Client: The target is a copper chaperone from Betaproteobacteria.

Target sequence: MITLSVEKVKCGGCAANVKQAVLAKDPQAQVQVDVANKQVEIDSRLDGHTLATIVSQAGYPATLQA

Starting nanobody, numbered sequentially along the chain: EVQLVESGGGLVKPGGSLRLSCAASGRTSSIFMQAWFRQAPGKEREFVSAIFYDGTTKYADSVKGRFTISRDNAKNSLYLQMNSLRAEDTAVYYCAAVADLPYGSRYWVKHYWGQGTLVTVSS

In silico complex, binder last:
Amino acid sequence: MITLSVEKVKCGGCAANVKQAVLAKDPQAQVQVDVANKQVEIDSRLDGHTLATIVSQAGYPATLQA
Amino acid sequence: EVQLVESGGGLVKPGGSLRLSCAASGRTSSIFMQAWFRQAPGKEREFVSAIFYDGTTKYADSVKGRFTISRDNAKNSLYLQMNSLRAEDTAVYYCAAVADLPYGSRYWVKHYWGQGTLVTVSS
């Protein structure tokens, strides 16, 4: 389980964009976006660095949390 | 609460074509992504193609240029047109749907799977 801090995730539309970016790279990923806490939780075959890069390149600068 | 039923599998010669269908029922309005996966004997299930709610499509490199994903929202149906089939395309093909589930401030996904339809490519 990987957690990203994503300050720009403000609404359902932002959440949809993040989920699409992740699912485009790993279509079986489990993704939960918490817009109140600005967090994205992902269970994926991809590592946290790769996931942070994917989300950042989609326009949502992401920081990998411990 | 999404049910998926695949059809259209069968036996086809190399170089041939086949069209798979997937009928969706239940709470289909929450579907965010629809996809095809396949699993050959003794191998892990692998991604084939996906189509997102906004019409964006993705393909595995092994099928690009040969397979086309499409959908008919009026019929709640997903299609996979498979052309130039090869022996390595032999597999059980699974339809999948990913629903977007809002709950409070959280937005999460749920995956649904069909039972599969067998495609055999053989001389």
């Amino acid at each position: 389980m990987i957690t990203l801090s994503v300050e720009k995730v403000k609404c359902g539309g932002c959440a949809a964009n993040v989920k699409q970016a992740v699912l485009a790279k790993d279509p079986q990923a489990q993704v939960q976006v918490d817009v109140a806490n600005k967090q994205v939780e992902i269970d994926s075959r991809l590592d946290g660095h790769t996931l942070a890069t994917i989300v950042s390149q989609a326009g949502y600068p992401a920081t990998l949390q411990a | 609460e999404v049910q998926l039923v695949e059809s259209g599998g069968g036996l086809v010669k190399p170089g041939g074509s086949l069209r798979l269908s997937c009928a969706a029922s239940g709470r289909t309005s929450s579907i965010f992504m629809q996809a095809w996966f396949r699993q050959a004997p003794g191998k892990e299930r692998e991604f084939v193609s996906a189509i997102f709610y906004d019409g964006t499509t993705k393909y595995a490199d092994s099928v690009k240029g040969r397979f086309t994903i499409s959908r008919d929202n009026a019929k709640n149906s997903l299609y996979l047109q498979m052309n130039s089939l090869r022996a390595e395309d032999t597999a059980v093909y699974y339809c999948a749907a990913v629903a977007d589930l809002p709950y409070g401030s959280r937005y999460w996904v749920k995956h649904y799977w069909g039972q599969g339809t067998l495609v055999t490519v053989s001389s």

Consultant: The structures and effects discussed here are a model's predictions, plausible but not verified by measurement.

Client: The first trial is S105→Y in the binder's CDR3. Is it correct to say that this variant outperforms the starting sequence?

Consultant: No, predicted binding is on par. Serine hydrogen bonds to the target's D34 and rests against A36. Tyrosine gives up the D34 bond but packs against both V35 and A36, and the backbone hydrogen bond to V35 survives. The loss and gain may cancel, and the start remains the parent sequence.

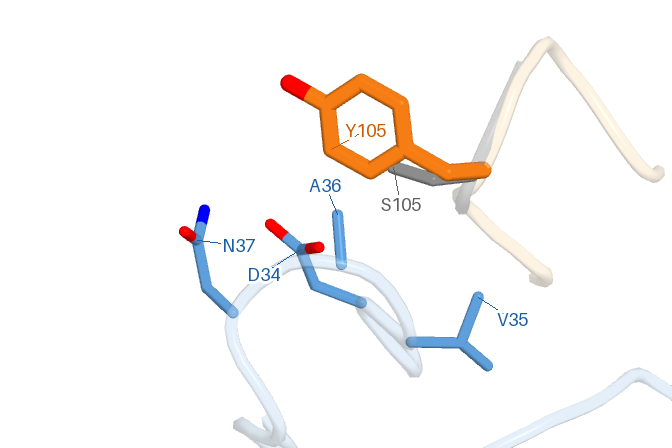
S105→Y, with the old side chain in gray, the new one in orange, and target residues D34, V35, A36 and N37 in blue. These views use one predicted model apiece and draw its polar contacts as dashes; some don't hold up in repeat predictions, and the text doesn't count them.

Client: If we introduce H111→L in CDR3, should we expect the binder to improve?

Consultant: No, expect a decline. Histidine hydrogen bonds to the backbone of the target's P27 and packs against Q28. Leucine's side chain cannot form that bond and only grazes Q30, which probably loosens the hold on this target loop. H111 stays.

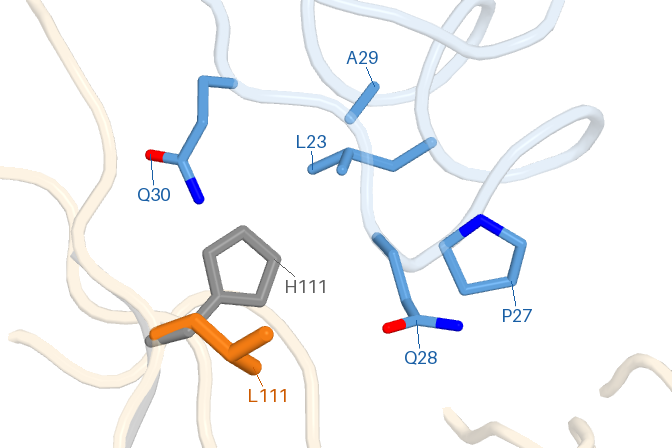
H111→L beside target residues L23 and P27 through Q30.

Client: Hypothetically, would F32→N in CDR1 make binding worse or better?

Consultant: Worse, by prediction. The binder's phenylalanine lies along a target helix, against A16, K19, Q20 and L23. The smaller, polar asparagine only brushes the first three and loses L23. This surface seems to need a broad hydrophobic partner, so F32 stays.

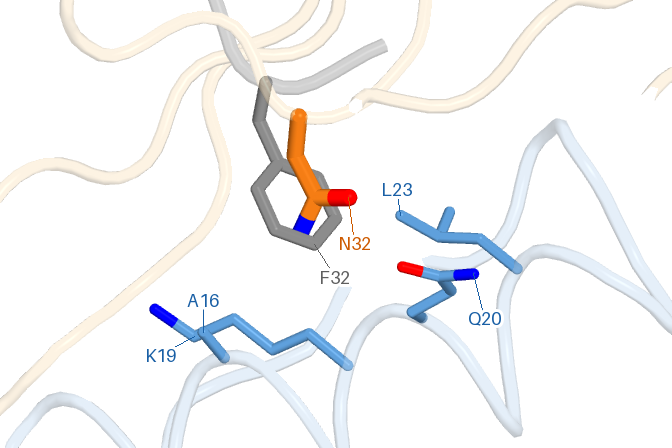
F32→N with target residues A16, K19, Q20 and L23.

Client: Does M33→Y, next door in CDR1, do anything to binding at all?

Consultant: Yes, it greatly weakens predicted binding. Methionine packs against the target's P27. The tyrosine variant cannot be placed reliably, so there are no new contacts to interpret. A rigid ring may not fit where a flexible chain does, but that is a guess. M33 stays.

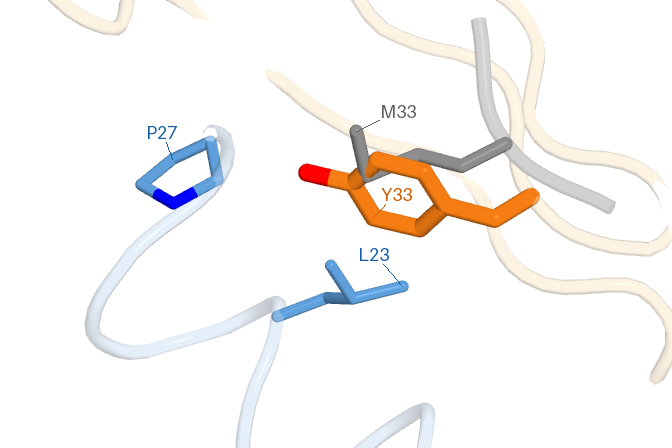
M33→Y with target residues L23 and P27.

Client: Can I order the binder with H111→Y without worrying about losing binding?

Consultant: No, binding is predicted to drop. Tyrosine keeps histidine's bond to the target's P27 backbone, adds one to the A29 backbone and packs along P27 through Q30. The binder's M33 also gains contact with target L23. These richer contacts do not explain the decline, and the parent sequence keeps histidine.

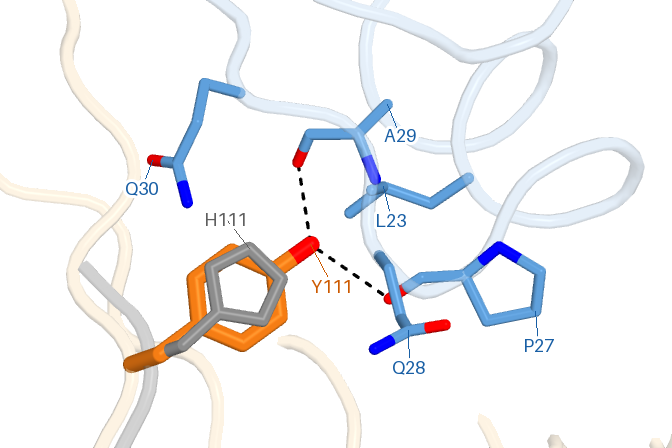
H111→Y beside target residues L23 and P27 through Q30.

Client: Is it correct that Y103→D in CDR3 outperforms the parent sequence?

Consultant: No, the two are modelled as about equal. Neither side chain makes lasting contact with the target, which may be why such a different chemistry is tolerated. The binder's K58 loses its packing against target A24 at no evident cost. The edit is not carried forward.

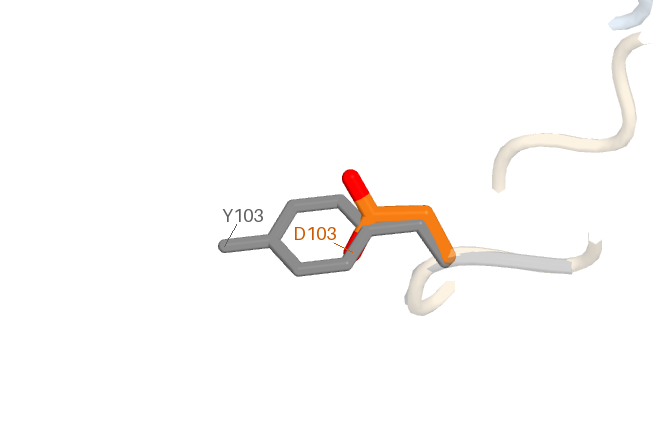
Y103→D, with no target residue near enough to be drawn.

Client: If we introduce D54→N in CDR2, should we expect an improvement?

Consultant: Yes, improvement is expected. Both residues hydrogen bond to the target's Q20, and the binder's F37 loses contact with target P27, so the contacts do not account for the gain. Perhaps a neutral amide makes the bond at a lower cost in shedding water than a charged carboxylate. N54 joins the parent sequence.

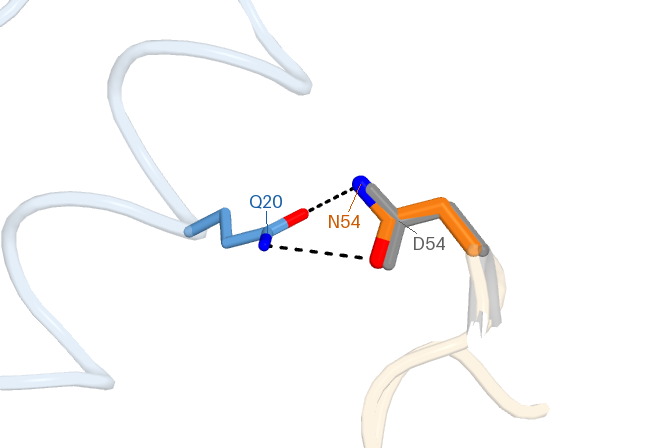
D54→N with target residue Q20.

Client: Would N54→L at that same position make the binder worse or better?

Consultant: Much worse, in the prediction. Leucine is close to asparagine in size, but it loses the hydrogen bond to the target's Q20 and finds no stable contact instead. With the previous trial, this suggests that the position needs a polar partner for Q20, preferably uncharged. N54 stays.

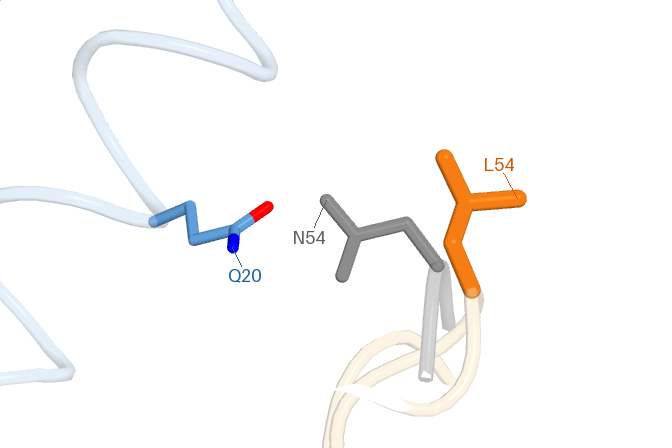
N54→L with target residue Q20.

Client: Does K58→V in CDR2 do anything to binding?

Consultant: Yes, it strengthens predicted binding. In the parent sequence, lysine packs against the target's A24 and hydrogen bonds to its backbone, whereas valine hardly reaches it. Less contact does not explain a gain, though holding a long, charged chain in place might cost more than it returns. V58 is carried forward.

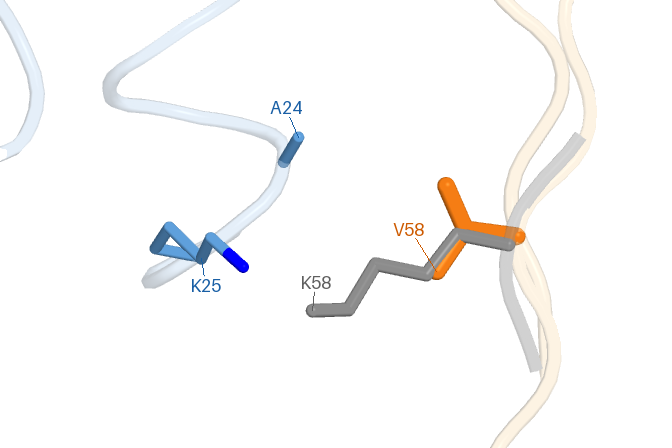
K58→V with target residues A24 and K25.

Client: Can I order Y107→L in CDR3 without risking binding?

Consultant: No, expect binding to fall. Tyrosine packs against the target's G12, A15 and V35. Leucine keeps only the backbone hydrogen bond to target V33. Elsewhere, the binder's R45 loses a hydrogen bond to target Q28, and the binder's S105 and V109 lose packing against target A36 and K19, respectively. The ring probably helps seat the whole loop, and Y107 stays.

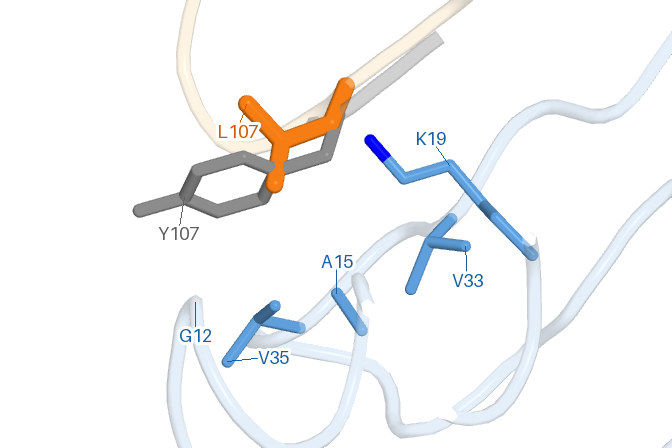
Y107→L among target residues G12, A15, K19, V33 and V35.

Client: Is it correct to say that D100→E in CDR3 outperforms the parent sequence?

Consultant: No, computed performance is on par. Both acids form a salt bridge with the target's K19. The longer glutamate also packs against it, while the binder's R45 loses its bond to target Q28. Either length appears adequate for pairing the charges, and D100 stays.

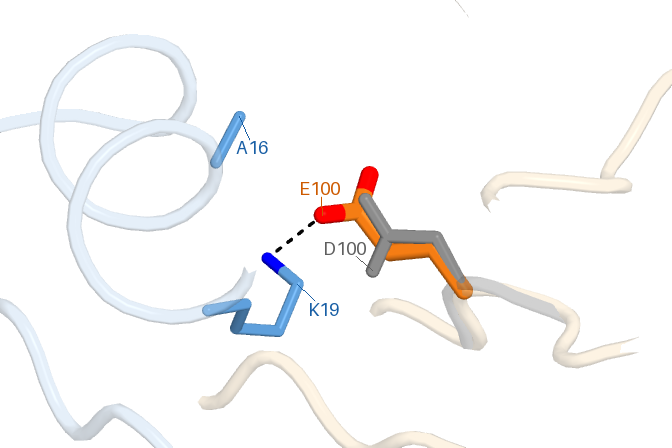
D100→E with target residues A16 and K19.

Client: If we introduce W108→S in CDR3, should we expect better binding?

Consultant: Yes, the prediction improves. Serine packs against the target's Q32, as tryptophan does. The binder's R106 loses its hydrogen bond to that glutamine, and the binder's V109 loses packing against target Q30 and V31, so the contacts offer no clear reason. The bulky ring may simply be awkward to accommodate here. S108 enters the parent sequence.

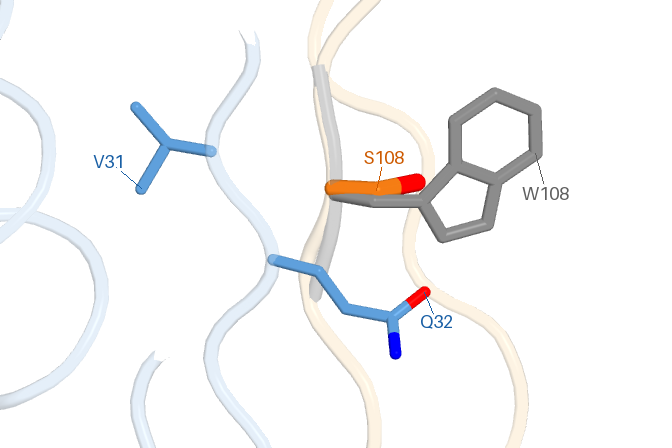
W108→S with target residues V31 and Q32.

Client: Hypothetically, would F32→W in CDR1 make binding worse or better?

Consultant: Far worse, as modelled. Tryptophan keeps phenylalanine's contacts with the target's K19, Q20 and L23 but loses A16. The binder's M33 gains contact with target L23, while its T56 loses a hydrogen bond to target Q20. Since asparagine also fares worse, the site seems to select for phenylalanine's size and shape. F32 stays.

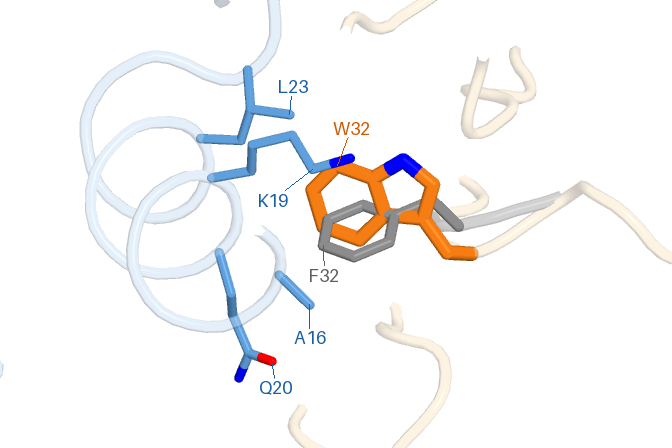
F32→W with target residues A16, K19, Q20 and L23.

Client: Does F52→L in CDR2 have any effect on binding?

Consultant: Yes, predicted binding weakens sharply. Phenylalanine covers Q20, L23 and A24 on the target helix, while leucine reaches only Q20, and the binder's T56 again loses its bond there. New hydrogen bonds from the binder's R106 to target Q32 and from the binder's S108 backbone to target K19 apparently cannot compensate. F52 stays.

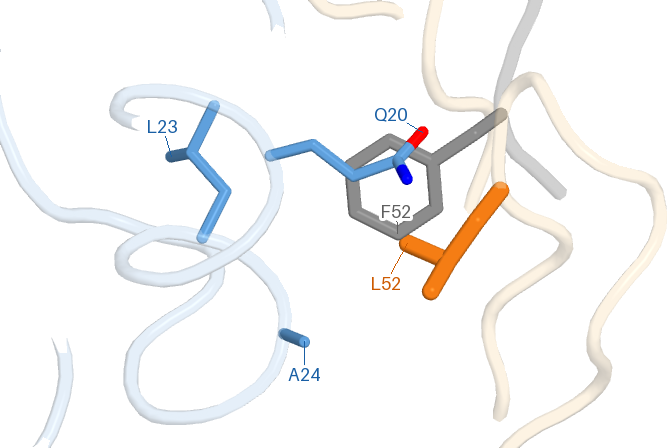
F52→L with target residues Q20, L23 and A24.

Client: Can I order V109→I in CDR3 without worrying about losing binding?

Consultant: Yes, binding is expected to hold steady. Valine packs against the target's K19 and shares a backbone hydrogen bond with V31. Isoleucine loses that bond but packs against K19, L23 and V31, plausibly an even trade. With no clear gain, the parent sequence keeps V109.

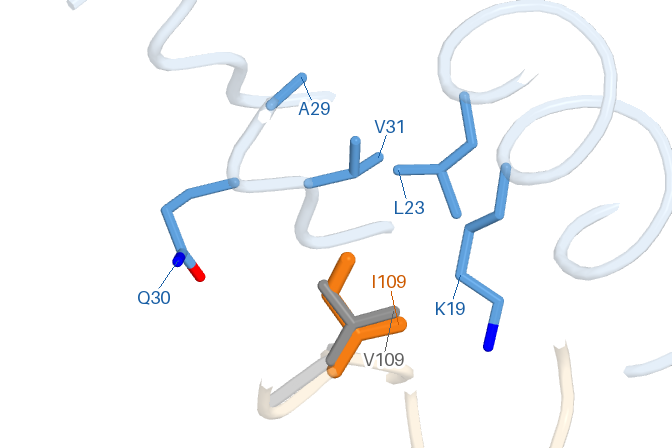
V109→I among target residues K19, L23, A29, Q30 and V31.

Client: Is it correct that F52→Y in CDR2 outperforms the parent sequence?

Consultant: No, it is predicted to underperform by a wide margin. Tyrosine keeps the packing against the target's Q20, L23 and A24 and adds hydrogen bonds to the backbones of the last two. However, the binder's T56 loses its bond to target Q20, and the binder's H111 trades bonds with target Q30 and the P27 backbone for one to the A29 backbone. Making room for the hydroxyl may shift the binder. F52 stays.

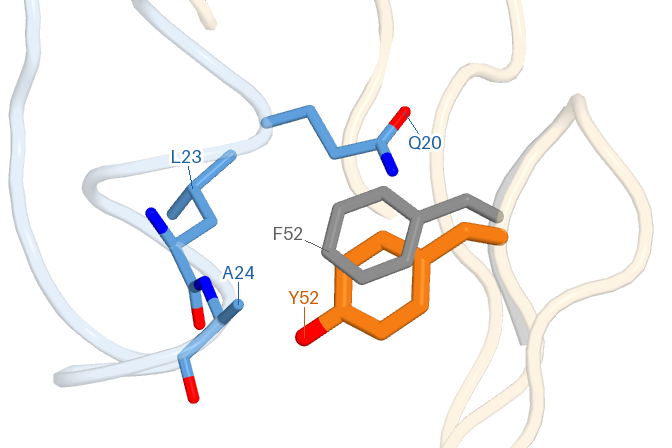
F52→Y with target residues Q20, L23 and A24.

Client: Which design comes out best overall?

Consultant: The one carrying D54→N, K58→V and W108→S. It is predicted to bind far better than the start, and its interface is modelled with confidence.

Final sequence: EVQLVESGGGLVKPGGSLRLSCAASGRTSSIFMQAWFRQAPGKEREFVSAIFYNGTTVYADSVKGRFTISRDNAKNSLYLQMNSLRAEDTAVYYCAAVADLPYGSRYSVKHYWGQGTLVTVSS

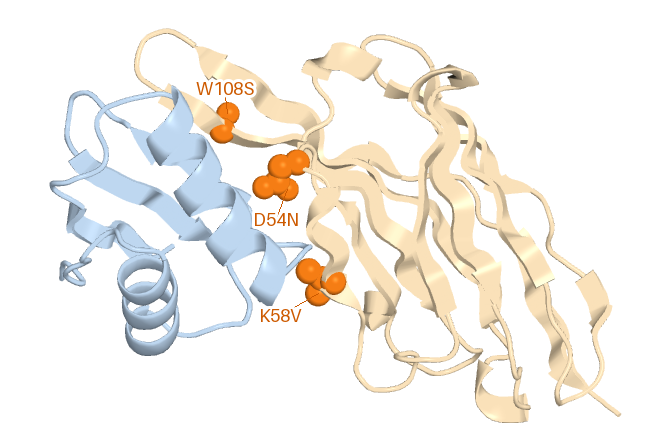
The whole final complex, with the target in pale blue, the binder in pale orange, and the side chains that differ from the start as orange spheres.

Client: What does this target want from a binder?

Consultant: The predictions favor phenylalanines at binder positions 32 and 52, fitted against the target helix from A16 to A24. Beside them, they favor a neutral polar residue at binder position 54 to bond with target Q20. The binder's T56 shares that partner, and its bond disappears in several large declines, though no edit tests it alone.

In CDR3, they favor tyrosine at 107 against target G12, A15 and V35, and histidine at 111 against the target's P27 loop, where the binder's M33 also rests. Backbone hydrogen bonds join binder positions 105, 107 and 109 to target V35, V33 and V31. Either acid at binder position 100 pairs with target K19, and the binder's R106, left unvaried, pairs with target D34. At binder positions 58 and 108, the smaller valine and serine are preferred over lysine and tryptophan.

The binder edits to avoid, by prediction, are leucine at 52, 54, 107 or 111, asparagine at 32, and bulkier aromatics at 32, 33, 52 or 111. At these positions, fit appears to matter more than added contacts.